Substitutions in a minibinder against an antibiotic biosynthesis monooxygenase

An arginine stands out at this site on the target, an antibiotic biosynthesis monooxygenase from Gammaproteobacteria. It projects from a helix, offering our 65-residue minibinder both a charged tip and a long aliphatic stem.

The target sequence is: MPQGRFIQPLMAGITTQGAKVFIAVYEFQIKDNMELLFREAWLEVTKSIYQNCGSFGSRLHTSETPNILIGYAQWPSREQWEKDHELTDALYAKARNGMRRCLVQTKTVYKLEVCDDYLQTVLA

The starting binder is: QLPTLSDAMEIIGKTLGEEAQYKAFSVVADREIALEAQGVKVDDEKMDEVARETVKEFLAAGANQ

A model of the two together, with the target as the first chain:
Amino acid sequence: MPQGRFIQPLMAGITTQGAKVFIAVYEFQIKDNMELLFREAWLEVTKSIYQNCGSFGSRLHTSETPNILIGYAQWPSREQWEKDHELTDALYAKARNGMRRCLVQTKTVYKLEVCDDYLQTVLA
Amino acid sequence: QLPTLSDAMEIIGKTLGEEAQYKAFSVVADREIALEAQGVKVDDEKMDEVARETVKEFLAAGANQ
């Protein structure tokens, strides 16, 4: 049999520090009619986390269940995600409070390490 | 039954549009922070009170514009 294997980088999903890229997946249960307000507050919160906490960024998703949104956050390691980041900025505090007031509840539903990665850039 | 926070925001959004809704929600957030700085505990009932007062103000201002 000649050739039949595809070689993928063994370093996929590993940071420059050798740690596995960590993923947190959140479930947000939103109060009725508050999705747009939640999404605005969430965006301000995630920008602050990206700028100040060493996150690799995040994405928010609708789901097939009414009032359920799914958050996906990338981090350089579980340790970085677990740190107490102590954000004290007034604009962050306001956005975090606004986000919380849109919620019935939230939970971290998955804590993952990337083992193989073939995500491609989605063009705007 | 008295309007909740979400009821108040829906009323503003339907009556005055999304921009007014965002502004009203921002005012509600500022008022929560101010109450907390005064040592007032802001539970769900207090939050609903703040939202009701805020929606009344926005509707009154919109009616005069």

That arginine is the target's Arg101, and its helix also carries Lys94, Asn97, Gly98 and Cys102. Alongside lie a loop bearing Asn33 and Met34 and a helix bearing Leu36, Leu37 and Glu40. The binder lays its second helix across this surface, with support from its first and third. All structures and binding effects described here are computed rather than measured.

We begin in the binder's second helix with phenylalanine 25 to tyrosine, and the predicted outcome for engagement of the target is a loss. Both rings sit against the target's Met34, Leu37, Gly98 and Cys102, and tyrosine adds a hydrogen bond to the Gly98 backbone. Burying a hydroxyl in this nonpolar patch probably costs more than that bond repays. Phe25 stays.

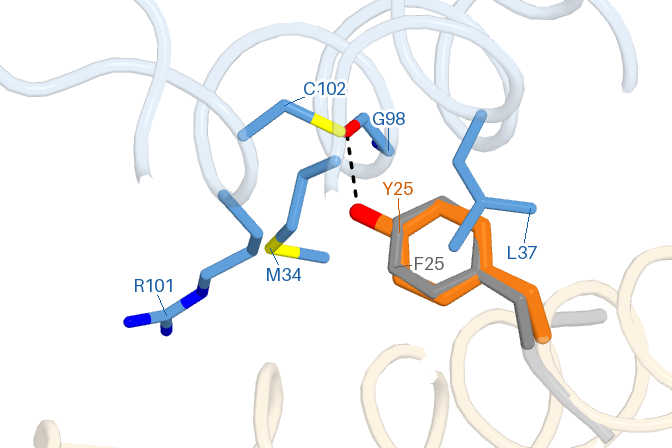
Phenylalanine 25 to tyrosine, with the old side chain gray, the new one orange, and target Met34, Leu37, Gly98, Arg101 and Cys102 blue. Only one of the repeated predictions is pictured each time, with dashes for its possible hydrogen bonds; some don't hold up in repeat predictions, and the text doesn't count them.

If the binder is given serine 26 to tyrosine, it is expected to bind no differently. Serine's hydrogen bond to target Lys94 gives way to ring packing against Glu40, Lys94 and Ala95, while the binder loses some contact with the target's loop. These changes may cancel, and Ser26 is retained.

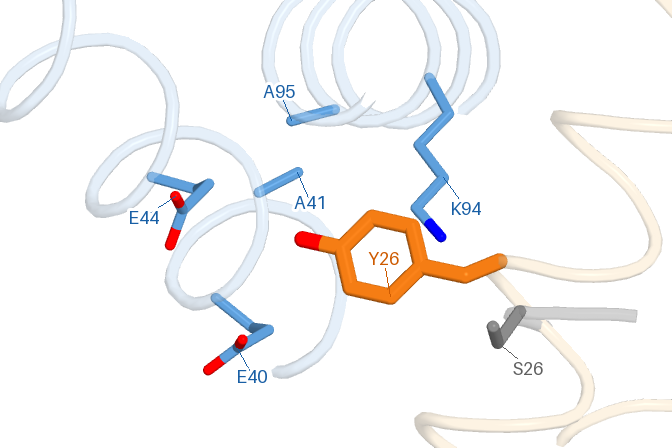
Serine 26 to tyrosine, with target Glu40, Lys94 and Ala95.

The methionine 9 to leucine variant, set against the starting design, is predicted to be a far weaker binder. Either side chain reaches target Leu37 from the first helix, but with leucine the binder's Phe25 loses touch with target Met34. A branched residue may disturb packing that flexible methionine accommodates, so Met9 remains.

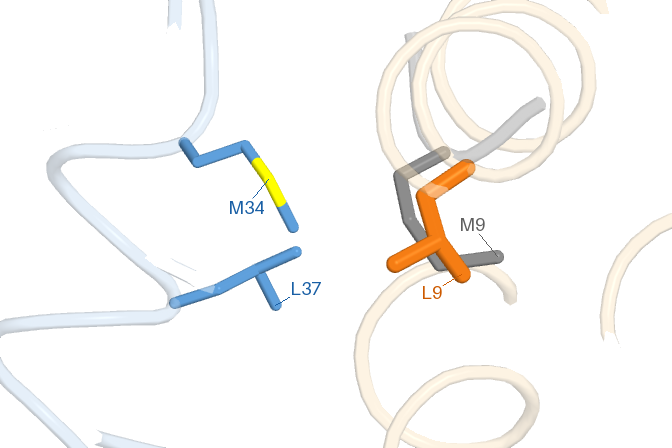
Methionine 9 to leucine, beside target Met34 and Leu37.

For tyrosine 22 to arginine, in the second helix, the computed outcome is an improvement. Tyrosine rests against target Glu40; arginine keeps that contact and adds a salt bridge. The gain could come from pairing the charges, from removing a bulky ring beside the carboxylate, or both. The Arg22 variant becomes the best design so far.

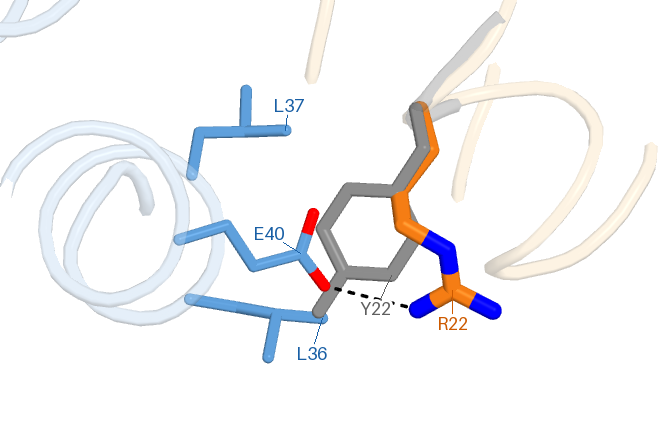
Tyrosine 22 to arginine, with target Leu36, Leu37 and Glu40.

Given aspartate 30 to leucine, farther along that helix, the binder is expected to bind far worse. Leucine still lies against target Lys94 but cannot reproduce aspartate's salt bridge. Since the two side chains are similar in shape, the missing charge is the likely cause, and the substitution is dropped.

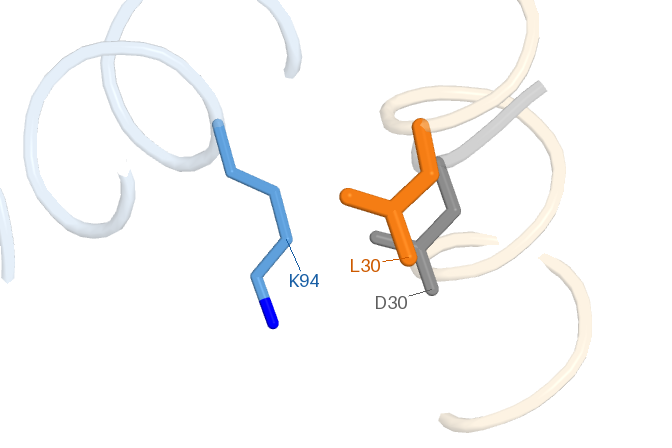
Aspartate 30 to leucine, beside target Lys94.

The glutamate 18 to aspartate variant is modelled as equivalent to the best design so far. Glutamate, early in the second helix, leans on target Leu36, which the shorter aspartate only grazes. That contact seems to contribute little. Glu18 is kept.

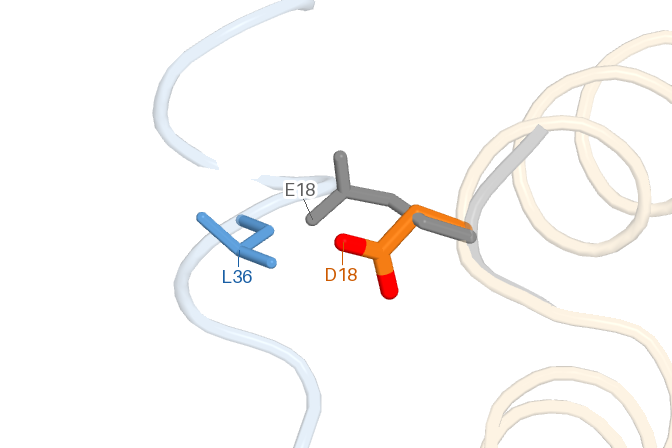
Glutamate 18 to aspartate, near target Leu36.

The next step is phenylalanine 25 to leucine, and the predicted result is a large loss. Leucine holds on to the target's Leu37 and Gly98 but gives up Met34 and Cys102, and the backbone hydrogen bond from binder Val42 to target Arg101 also goes. Hydrophobicity alone appears insufficient without the ring's breadth, and phenylalanine stays.

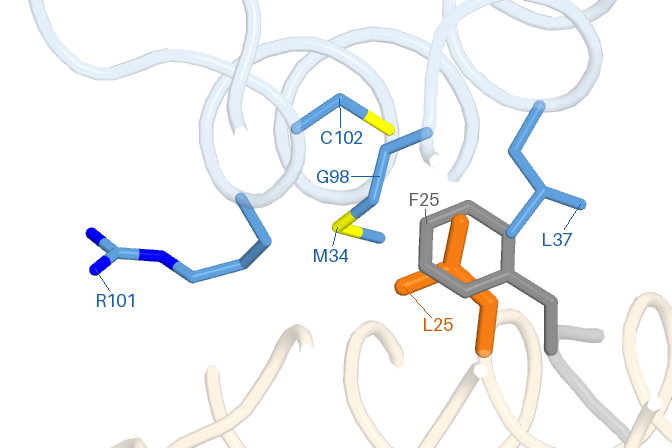
Phenylalanine 25 to leucine, among target Met34, Leu37, Gly98, Arg101 and Cys102.

With glutamine 21 to arginine, the binder is expected to engage the target about as well as before. This second-helix position keeps its contact with target Leu37 and gains a hydrogen bond to the Asn33 backbone, while binder Glu10 stops packing against Asn33. The added contacts bring no evident benefit, so Gln21 remains.

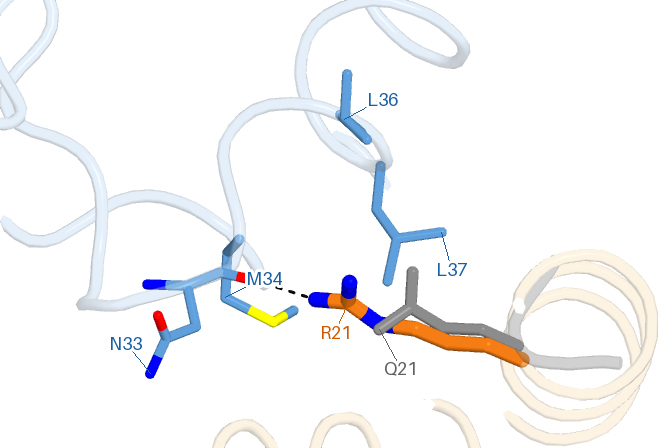
Glutamine 21 to arginine, with target Asn33, Met34, Leu36 and Leu37.

The aspartate 30 to proline variant is computed to be a far weaker binder than the best design so far. Its placement on the target is too uncertain for us to read contacts from it. Proline removes the charge that pairs with target Lys94 and lacks the amide hydrogen a helix uses, so it may harm both interface and fold. It is set aside.

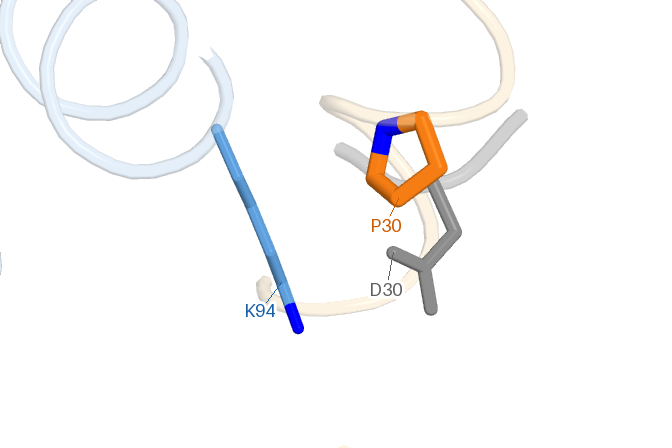
Aspartate 30 to proline, with target Lys94.

The predicted effect of aspartate 30 to glutamate is a loss, though smaller than with leucine or proline. Both the packing and the salt bridge with target Lys94 survive. Charge presumably preserves part of the interaction, while the extra methylene may give poorer geometry or more flexibility to restrain. Asp30 stays.

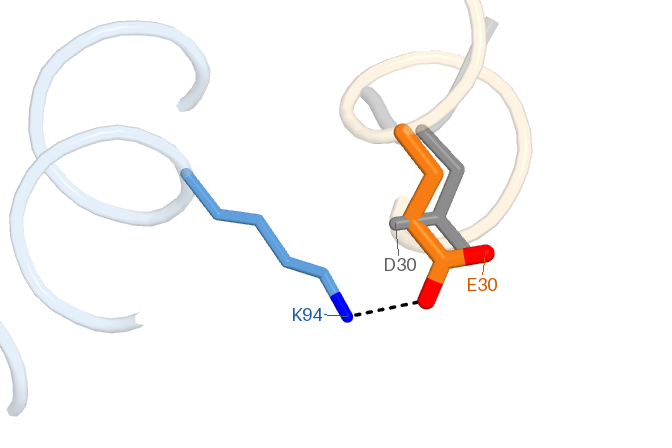
Aspartate 30 to glutamate, beside target Lys94.

If we change methionine 9 to valine, the binder is predicted to bind worse. Valine still meets target Leu37, and nothing shifts elsewhere, so the contacts do not explain the loss. Taken with the leucine result, it suggests a preference for a long, unbranched side chain, and methionine is retained.

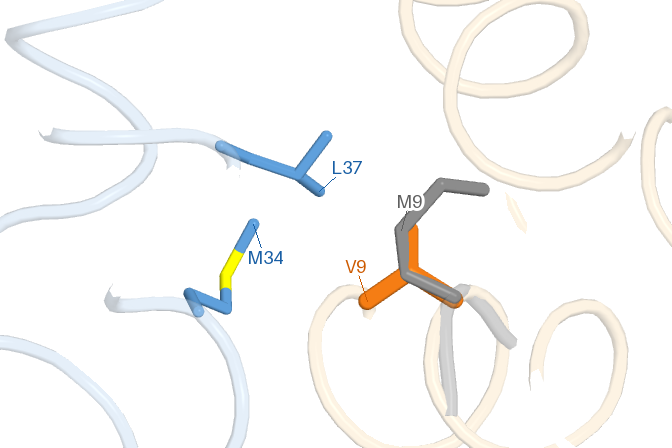
Methionine 9 to valine, beside target Met34 and Leu37.

The glutamate 10 to glycine variant, set against the best design so far, is a stronger binder in the prediction. Glutamate, on the first helix, packs against target Asn33 and hydrogen-bonds to it, whereas glycine hardly reaches it. However, binder Ser6 now makes a backbone hydrogen bond to Asn33 and touches target Lys31, and binder Gln21 bonds to the Asn33 backbone. Removing the side chain may let the target's loop settle against these neighbours, outweighing some lost packing at target Lys94 and Asn97. Gly10 is carried forward with Arg22.

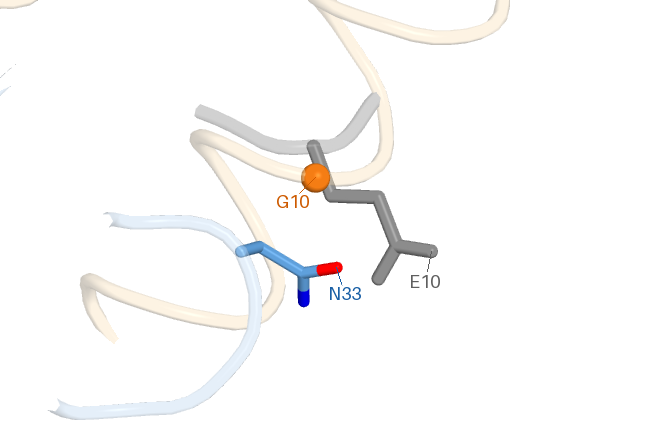
Glutamate 10 to glycine, near target Asn33.

For methionine 47 to isoleucine, in the third helix, the computed outcome is essentially no change. Both residues lie against target Arg101, which seems to accept either nonpolar shape from this direction. Met47 is kept.

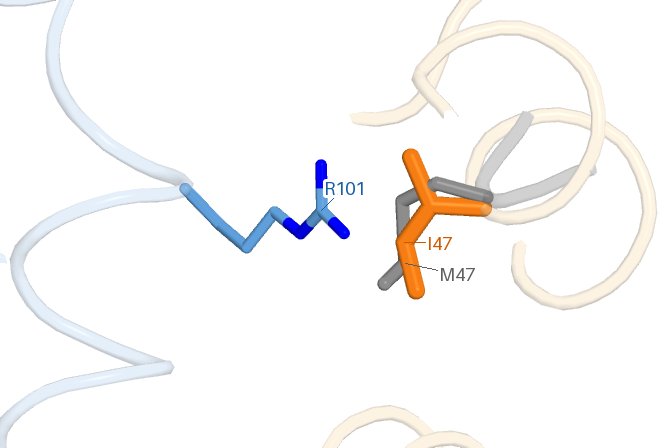
Methionine 47 to isoleucine, beside target Arg101.

Given alanine 29 to isoleucine, the binder is expected to bind better. From the second helix, alanine touches only target Lys94, while isoleucine also reaches Asn97, Gly98 and Arg101. It probably fills spare room over the glycine and between the long side chains, whose stems offer nonpolar surface despite their charged ends. Ile29 joins the best design so far.

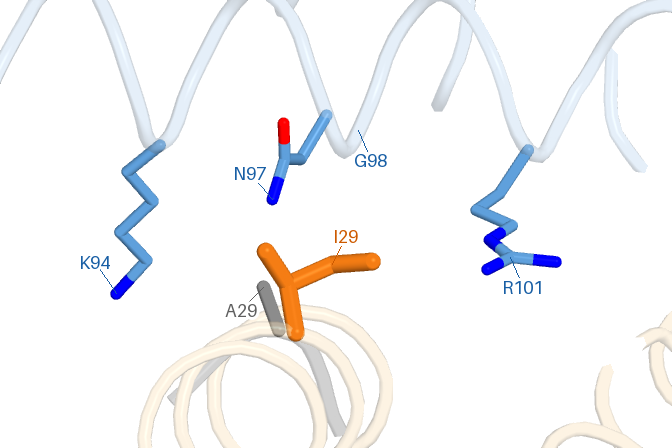
Alanine 29 to isoleucine, with target Lys94, Asn97, Gly98 and Arg101.

The isoleucine 29 to aspartate variant, compared with that design, is predicted to be a weaker binder. Aspartate keeps contact with target Lys94 and hydrogen-bonds to Asn97, but forfeits the packing on Asn97, Gly98 and Arg101 and forms no salt bridge. Filling this space apparently matters more than matching the nearby positive charges, so Ile29 stays.

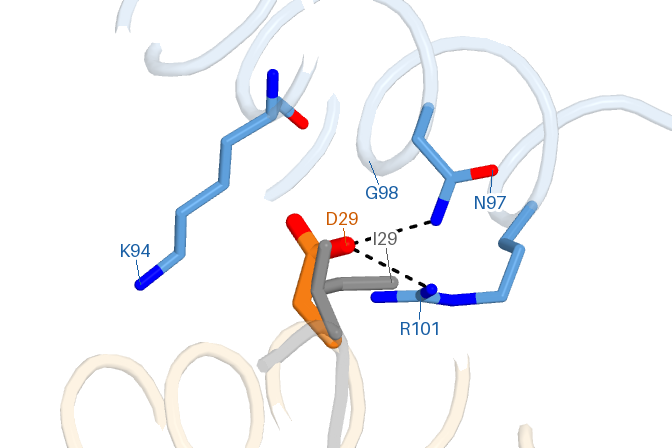
Isoleucine 29 to aspartate, with target Lys94, Asn97, Gly98 and Arg101.

The modelled outcome of arginine 22 to isoleucine is no appreciable change in binding. The salt bridge to target Glu40 disappears, but isoleucine still touches that residue and adds Leu36. Either packing compensates, or the earlier gain owes more to removing tyrosine than to adding charge. Arg22 is retained.

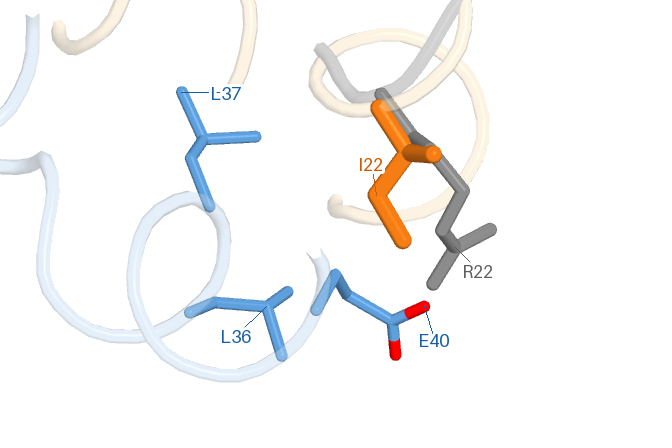
Arginine 22 to isoleucine, with target Leu36, Leu37 and Glu40.

If the binder is given aspartate 43 to glutamate, it is expected to bind much the same. From the loop before the third helix, either acid only brushes target Arg101, which probably explains the indifference. Asp43 remains.

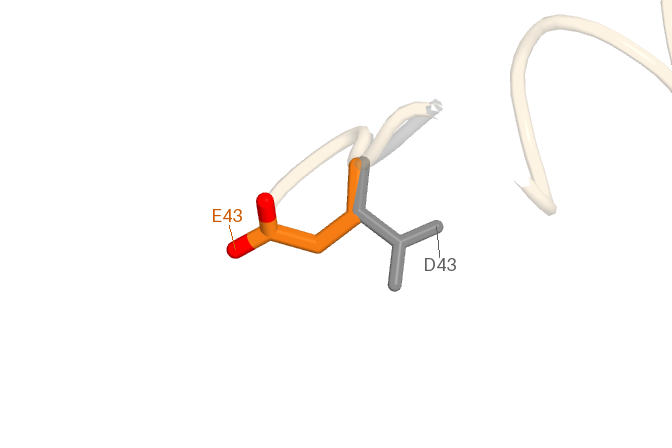
Aspartate 43 to glutamate in the binder.

The best design overall combines glutamate 10 to glycine, tyrosine 22 to arginine and alanine 29 to isoleucine. It is predicted to bind far better than the starting design, and its interface is modelled with confidence.

Its sequence is: QLPTLSDAMGIIGKTLGEEAQRKAFSVVIDREIALEAQGVKVDDEKMDEVARETVKEFLAAGANQ

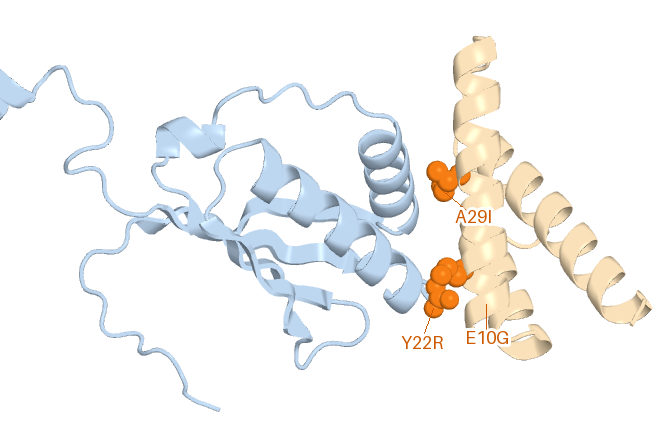
The whole final complex, with the target pale blue, the binder pale orange and the side chains that differ from the start as orange spheres.

The predictions favor a binder with a closely fitted nonpolar centre. That means phenylalanine at 25 to span the target's Met34, Leu37, Gly98 and Cys102, methionine at 9 against Met34 and Leu37, and a substantial aliphatic residue such as isoleucine at 29 between Lys94 and Arg101. They disfavor a hydroxyl or a smaller side chain at 25, branched residues at 9, and alanine or aspartate at 29.

Around that centre, they favor aspartate at 30 for the salt bridge to target Lys94, with glutamate poorer and leucine or proline much poorer. Glycine does better than glutamate at 10, facing the target's loop, and either arginine or isoleucine serves at 22, facing Glu40. Target Arg101 is also held by the binder's Glu32 and Asp44 through salt bridges, Val42 through a backbone hydrogen bond, and Leu5 and Met47 through packing, although of these only Met47 is varied here. Binder positions 18, 21, 26, 43 and 47 tolerate the substitutions tried. On this surface, an extra hydrogen bond is no assurance of better predicted binding, and it should be weighed against the packing it displaces.